# A nanobody meets a cupin, swap by swap

Our target was a cupin domain-containing protein from Actinomycetes.

Target sequence: MSPPHAGLRAEVIEGTLPAGAAIAYDEPPVPGLEQHLWLLQGRLRLTVQGDTHDLEPGDSLRFRLRGPSRFDCPGPTPARYVLTLVLP

Starting nanobody, numbered sequentially: QVQLQESGGGLVQPGGSLRLSCAASGSTFIILYMGWYRQAPGKQREQVATIFLGGLIYYADSVKGRFTISRDNAKNTVYLQMNSLKPEDTAVYYCNALAKYDYEILGQSWGQGTQVTVSS

This is the structural model for those sequences.
Amino acid sequence: MSPPHAGLRAEVIEGTLPAGAAIAYDEPPVPGLEQHLWLLQGRLRLTVQGDTHDLEPGDSLRFRLRGPSRFDCPGPTPARYVLTLVLP
Amino acid sequence: QVQLQESGGGLVQPGGSLRLSCAASGSTFIILYMGWYRQAPGKQREQVATIFLGGLIYYADSVKGRFTISRDNAKNTVYLQMNSLKPEDTAVYYCNALAKYDYEILGQSWGQGTQVTVSS
């Protein structure tokens, strides 16, 4: 991960999701938002574009949001991840 | 957890201006992004303008050059200055935000909506 530079259109977020928790996103904050997710700890299930992706620590996933998405942390430990958001 | 309160909607003639406000309140949190969506009757809700914590801003093509989103960090408030309004801007405008407390993501929050009507 690097910080944003002049001329780059990205935001970096570090987040956690408690074990057993889920967050559903009705709409992306920007249509066609590009997301790069790197899972650092725990397990994470991402549902995007109708597909479900099960991630383990060290896994990454790149995707473009065009509709609803969902993050689930099945547990037993919290999921910790870094998410880079890139403007289209 | 984050509560959003919108204000500033109303009736205006074509070519006029309105300024919408959305204040975020609640316990201690960090706003990762805030923005505005709109929904006209019979249409799907569409993104209008979004401002991220790091200062990046994205506008829908239909409003570029006419609308300006800004943020007052001291008040956790975002504004949408809408100039050169057109009848097609008529819609309910919703504020949206994503926040976290410590590192835990709190999920999206939505305001109640404020009506903007552009009519002669």
């Amino acid at each position: 991960m690097s910080p944003p530079h002049a001329g780059l259109r990205a935001e970096v977020i570090e987040g956690t999701l408690p074990a057993g928790a889920a967050i559903a996103y009705d709409e992306p904050p920007v249509p066609g938002l590009e997301q790069h997710l790197w899972l650092l700890q725990g397990r994470l299930r991402l549902t995007v574009q109708g597909d479900t992706h099960d991630l383990e620590p060290g896994d990454s996933l790149r995707f473009r949001l065009r509709g609803p998405s969902r993050f689930d942390c099945p547990g037993p430990t919290p999921a910790r991840y870094v998410l880079t958001l890139v403007l289209p | 957890q984050v509560q959003l309160q919108e204000s500033g909607g109303g009736l205006v003639q074509p070519g006029g201006s309105l300024r919408l406000s959305c204040a975020a309140s609640g316990s201690t949190f960090i706003i990762l992004y805030m923005g505005w969506y709109r929904q006209a009757p019979g249409k799907q809700r569409e993104q209008v303008a979004t401002i991220f914590l790091g200062g990046l801003i994205y506008y829908a093509d239909s409003v570029k050059g006419r609308f300006t989103i800004s943020r007052d960090n001291a008040k956790n408030t975002v504004y949408l200055q809408m100039n050169s309004l057109k009848p097609e801007d008529t819609a309910v405008y919703y504020c949206n935000a994503l926040a976290k407390y410590d590192y835990e993501i709190l999920g999206q929050s939505w305001g109640q909506g404020t009506q903007v009507t552009v009519s002669s």

Every structure here was modeled, and every verdict on binding was a prediction rather than a measurement.

## CDR3 along the target strand

Let's begin with Lys100Gln+Tyr103Phe. The binder's Lys100 hydrogen-bonded to the backbone of target Glu14, while Tyr103 rested on that glutamate and paired backbones with target Thr16. After the swaps, the binder was predicted to hold on more tightly than the starting design. Those contacts survived, and Phe103's backbone gained a bond to Thr16. Apparently neither the charge nor the hydroxyl was needed. This candidate became our reference, the design to beat.

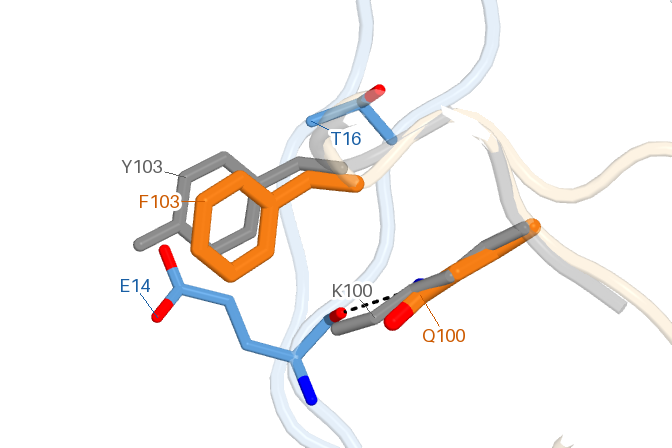
Lys100Gln+Tyr103Phe, with old side chains gray, new ones orange, and target Glu14 and Thr16 blue. The close-ups each come from a single predicted structure, whose polar contacts are dashed; a bond that most other predictions lack is treated as absent in the text.

Gln100Asn+Phe103Gly revisited the same residues along target Glu14 and Thr16. It probably impaired binding relative to the reference. Neither position kept a steady contact, and packing on target Glu11, Ile13 and Gly15 thinned. The shorter amide may have fallen out of reach, and glycine may have loosened the loop.

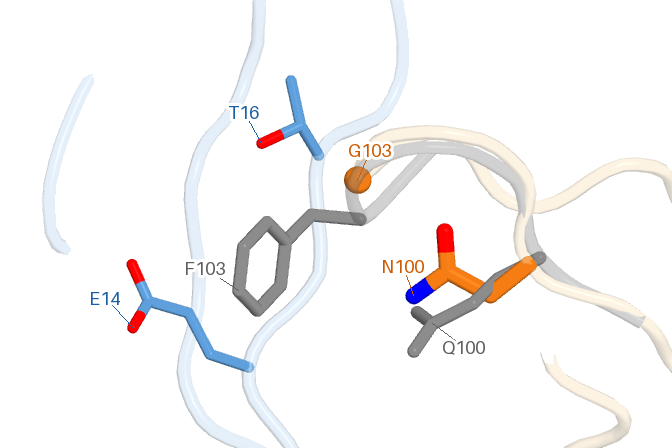
Gln100Asn+Phe103Gly beside target Glu14 and Thr16.

## CDR2 and its surroundings

Now consider Tyr33Glu+Phe52Leu. In CDR1, Tyr33 lay against target Pro29; in CDR2, Phe52 touched target Glu11, Pro29, Val30, Leu85 and Leu87. Predicted binding versus the reference: far weaker. The model could not place the binder reliably, perhaps because this largely nonpolar patch had lost its aromatic partners.

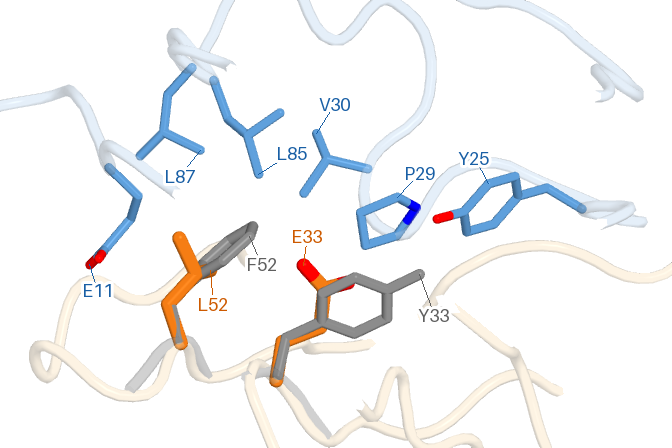
Tyr33Glu+Phe52Leu laid onto the earlier pose, near target Pro29, Val30 and Leu85.

Leu53Thr+Leu56Lys stayed within CDR2, where Leu53 grazed target Glu11 and Leu56 spanned target Leu8 through Glu11, plus Leu87. In silico, affinity declined sharply relative to the reference. Thr53 remained peripheral, but Lys56 kept only Arg9 and Leu87. A positive charge beside that arginine plausibly made a poor substitute for leucine's packing.

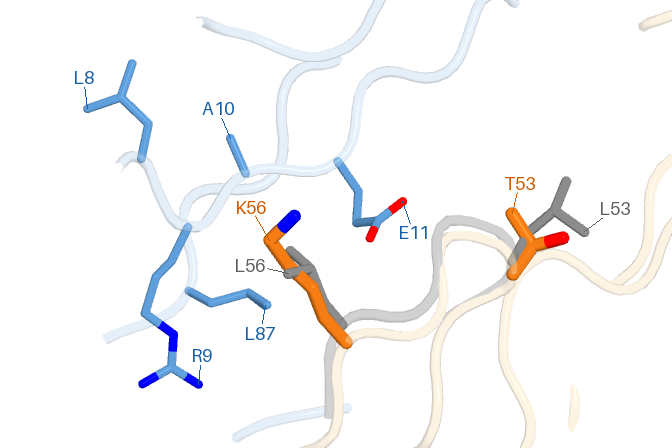
Leu53Thr+Leu56Lys beside target Arg9, Glu11 and Leu87.

## The flanks of CDR3

In Thr28Ser+Ile105Met, CDR1's Thr28 had no stable partner, whereas Ile105 touched target Gly15 and Ile23 and paired backbones with Thr16. This candidate was expected to bind more strongly than the reference. Met105 traded Ile23 for Ile13 and kept the rest, while framework Gln47 gained a bond to target Pro28's backbone. Ser28 stayed unengaged, so methionine's flexible reach seemed the likelier cause, though it was never tested alone. Both swaps were carried forward.

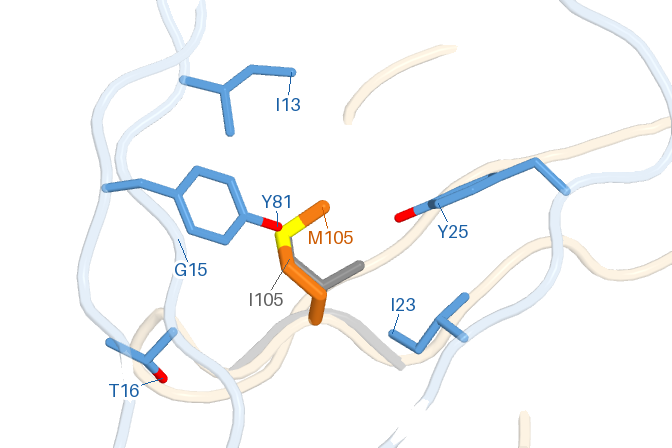
Ile105Met among target Ile13, Gly15, Thr16 and Ile23.

Next came Leu98Ile+Gly107Glu. Leu98 leaned on target Tyr25, and Gly107 brushed target Ile23. For binding, the computed result was a large loss relative to the reference. Ile98 still met Tyr25, Glu107 found no lasting partner, and the bonds gained earlier by Gln47 and Phe103 vanished. Branching near the backbone, or losing glycine's freedom, may have strained the loop.

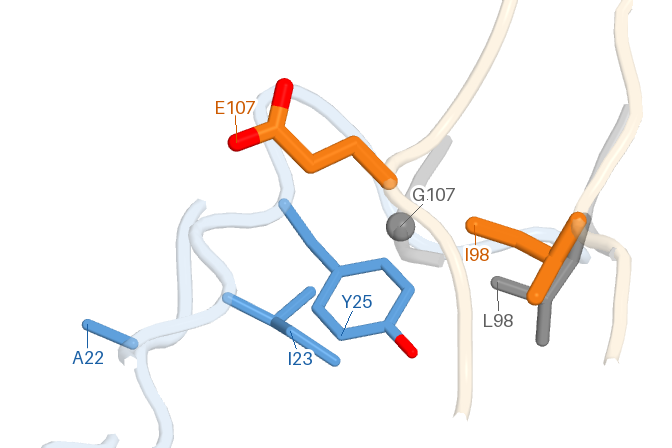
Leu98Ile+Gly107Glu beside target Ala22, Ile23 and Tyr25.

What about Ile57Tyr+Met105Val? CDR2's Ile57 skimmed target Leu87, while Met105 engaged target Ile13, Gly15 and Thr16. After these swaps, the modeled binder held on more loosely than the reference. Tyr57 stayed marginal; Val105 touched only target Ile23 and lost the backbone pairing. Valine was perhaps too short to hold the loop against the strand.

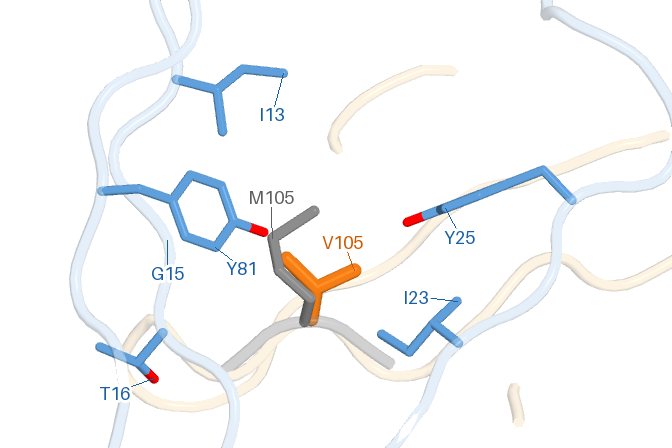
Met105Val among target Ile13, Gly15, Thr16 and Ile23.

## Around target Glu11 and Tyr25 through Pro29

Take Leu56Ile+Gly107Tyr. Leu56 covered target Arg9, Ala10, Glu11 and Leu87, its backbone bonding to Glu11, while Gly107 just reached target Ile23. The pair probably impaired binding severely compared with the reference. No trustworthy arrangement emerged, so contacts could not tell us whether altered branching or the bulky ring was responsible.

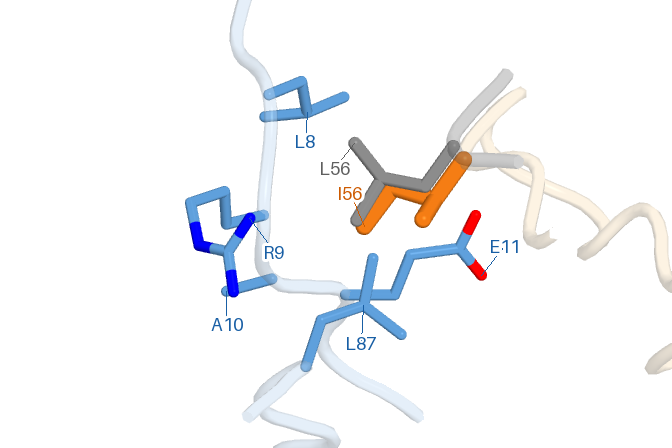
Leu56Ile beside target Arg9, Ala10, Glu11 and Leu87.

Leu56Met+Gln108Gly changed that same leucine along with CDR3's Gln108, which lay on target Tyr25 and hydrogen-bonded to the backbones of Asp26 and Glu27. Against the reference, predicted binding was much weaker. Met56 kept the packing and added target Leu85, but lost the bond to Glu11. Gly108 held nothing steadily, suggesting that an anchor had gone.

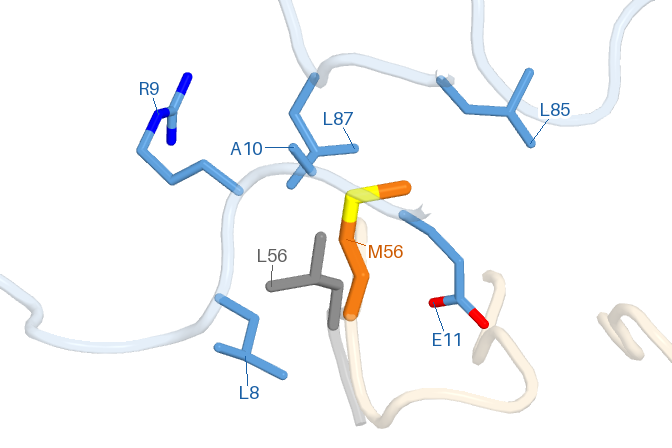
Leu56Met beside target Arg9, Glu11, Leu85 and Leu87.

Tyr33Ala+Gln108Arg replaced the ring on target Pro29 and that glutamine on target Tyr25 through Glu27. Computed affinity fell far below the reference's, and the binder's position became uncertain. Alanine presumably covered the proline poorly, and arginine, despite acidic neighbors, may not have matched glutamine's bonding geometry.

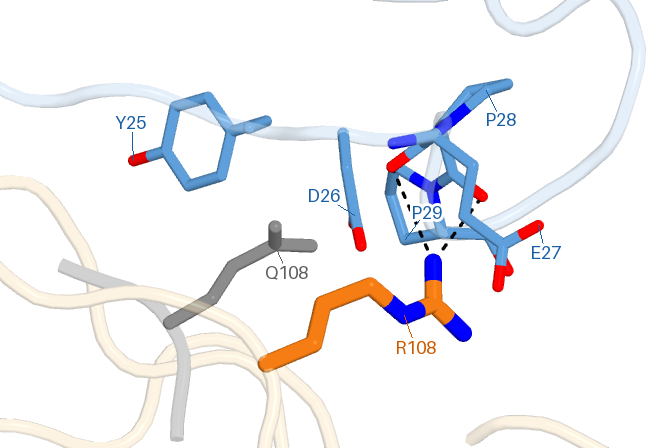
Gln108Arg beside target Tyr25 through Pro29.

Within CDR1, Leu32Glu+Tyr33Pro altered the residues resting on target Ile13 and Pro29, respectively. This candidate was expected to bind far more weakly than the reference. Pro33 still met Pro29, but the binder shifted and Gln100 lost its bond to target Glu14. Notice that Glu32 sat near target Glu11: repulsion had likely replaced a nonpolar contact.

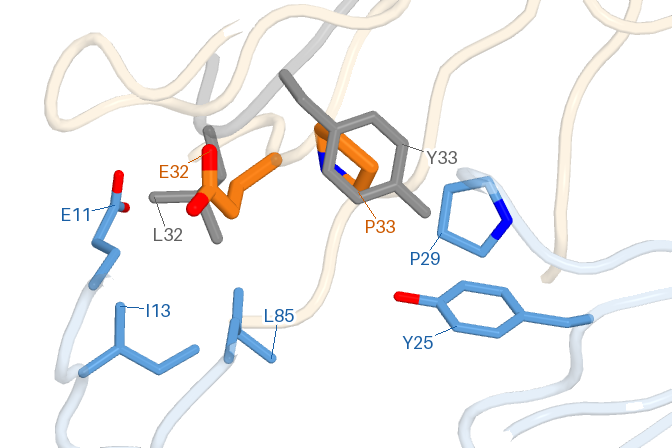
Leu32Glu+Tyr33Pro near target Glu11, Ile13 and Pro29.

## The nonpolar patch and the rim

Phe52Tyr+Glu104Met involved the ring nestled among target Pro29, Val30, Leu85 and Leu87, and a CDR3 glutamate against target Pro18. When binding was modeled, the result was a heavy loss relative to the reference. No dependable pose appeared. Burying a hydroxyl may have been costly, although the methionine could also have contributed.

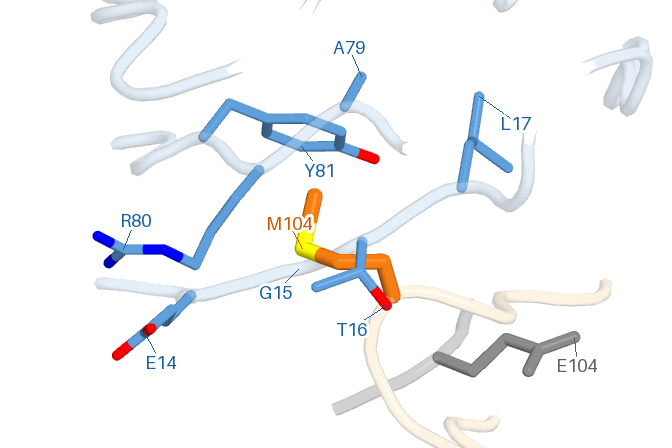
Glu104Met laid onto the earlier pose, near target Glu14, Thr16 and Tyr81.

With Ile57Trp+Gln108Lys, we returned to the light touch on target Leu87 and the glutamine bonded to target Asp26 and Glu27. Afterward, the binder was predicted to grip far more loosely than the reference. Its placement was unresolved. Lysine cannot both donate and accept hydrogen bonds as an amide does, which may have mattered, as may tryptophan's bulk.

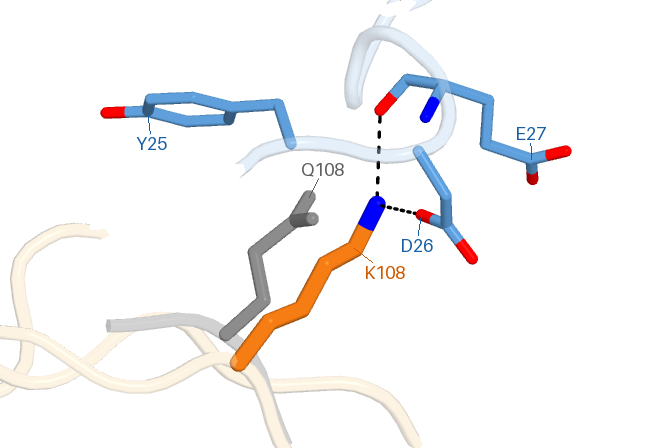
Gln108Lys beside target Tyr25, Asp26 and Glu27.

Phe52His+Glu104Thr again changed the ring in the nonpolar patch and the partner of target Pro18. It probably weakened binding greatly against the reference. The model settled on no convincing complex; histidine was possibly too small and polar for that patch.

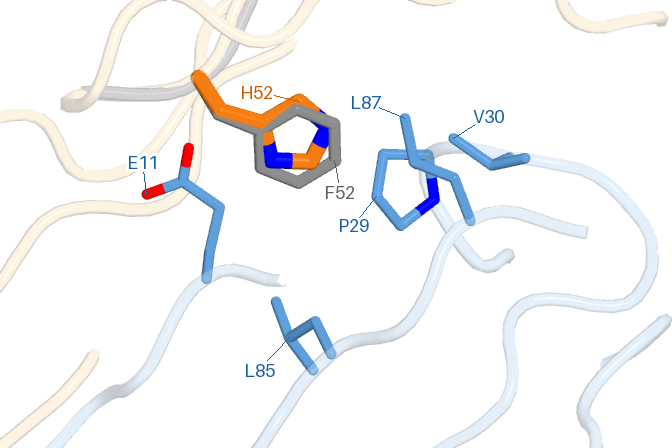
Phe52His laid onto the earlier pose, near target Pro29, Val30 and Leu85.

Phe52Val+Gly107Glu paired a swap of that ring with one of the glycine skirting target Ile23. The prediction versus the reference: far weaker binding. There was no reliable geometry to inspect, but valine may have underfilled the patch. Remember, though, that Gly107Glu had already appeared in a losing candidate.

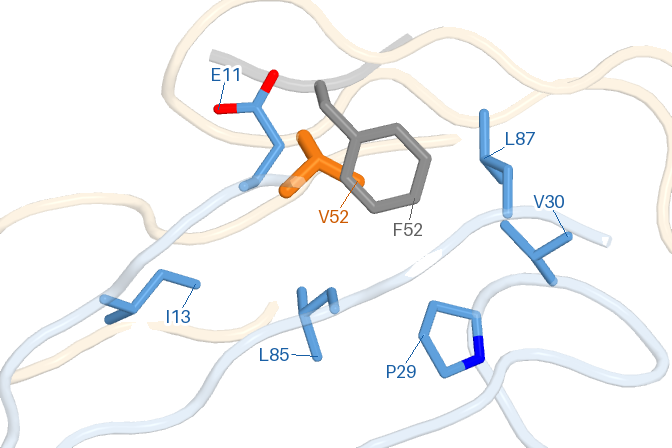
Phe52Val among target Glu11, Pro29, Val30 and Leu85.

## The CDR2 turn

In Leu53Glu+Gly55Ala, both original residues made only glancing contact with target Glu11. In silico, affinity dropped steeply from the reference, and the docking was ambiguous. An acid near Glu11 may have been repelled, or the turn may have needed glycine's flexibility.

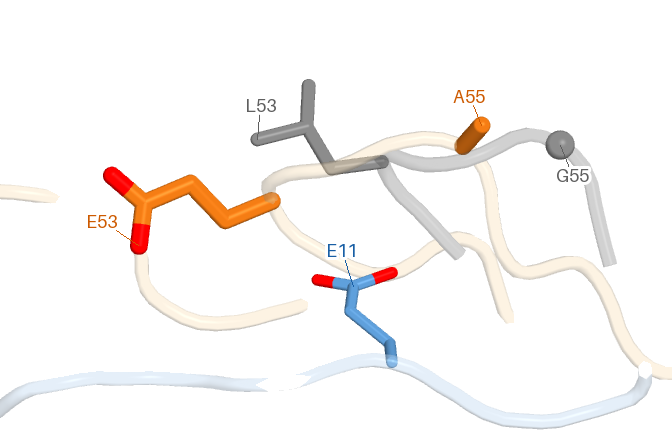
Leu53Glu+Gly55Ala beside target Glu11.

Leu53Lys+Asp102Gly changed the same leucine near target Glu11, plus a CDR3 aspartate without a steady partner. This candidate was expected to show stronger binding than the reference. Lys53 still only grazed Glu11, and Gly102 remained free. Elsewhere, binder Tyr37 gained packing on target Pro29 and Leu106's backbone bonded to target Tyr25, while bonds to the target's Pro29 and Glu27 backbones were lost. Local contacts did not explain the gain; a more positive binder may simply have suited this acidic surface. This became the reference.

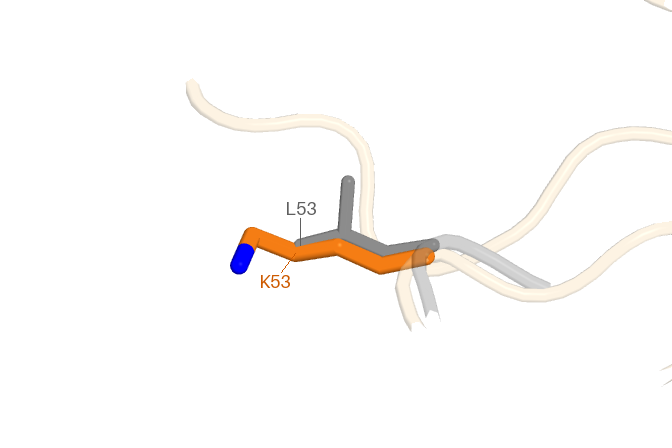
Leu53Lys, with no target residue close enough to draw.

Now take Phe52Trp+Leu56Asn. Phe52 filled the nonpolar patch, and Leu56 lay across target Arg9 through Glu11 and Leu87. The predicted result for binding was a large loss against the new reference, with no credible pose. Tryptophan may have crowded the patch, while asparagine offered little nonpolar surface.

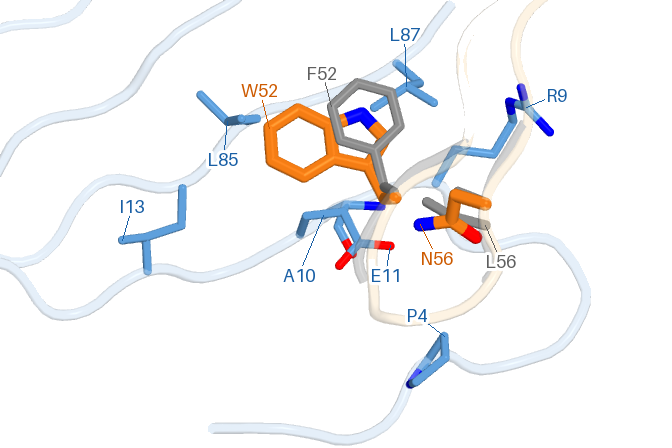
Phe52Trp+Leu56Asn laid onto the earlier pose, near target Arg9, Glu11, Leu85 and Leu87.

## The whole interface

The best design carried Thr28Ser+Leu53Lys+Lys100Gln+Asp102Gly+Tyr103Phe+Ile105Met and was predicted to bind far more strongly than the start.

Final sequence: QVQLQESGGGLVQPGGSLRLSCAASGSSFIILYMGWYRQAPGKQREQVATIFKGGLIYYADSVKGRFTISRDNAKNTVYLQMNSLKPEDTAVYYCNALAQYGFEMLGQSWGQGTQVTVSS

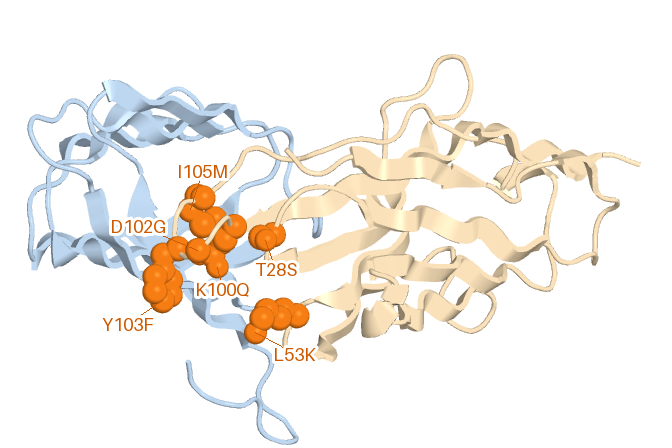
The final complex, with the target pale blue, the binder pale orange, and changed side chains as orange spheres.

So what did this target want? Swaps came in pairs, so each preference remained an inference. In CDR2, the predictions favored Phe52 on the nonpolar patch and Leu56 beside it. They also favored keeping CDR1's nonpolar Leu32 on target Ile13, its aromatic Tyr33 on target Pro29, and the Gln108 amide beside target Tyr25 and Asp26. Framework Tyr37, Arg45, Gln47 and Trp110, never varied, held the target loop from Asp26 to Pro31, with Arg45 forming a salt bridge to Glu27.

Along the target strand, the predictions favored Gln100, aromatic Phe103 and long, flexible Met105, with backbone pairing to target Thr16 intact. At the rim, they leaned toward more positive charge. They disfavored candidates that put acids near target Glu11, replaced binder Gly55 or Gly107, or made even conservative swaps at Phe52 and Leu56.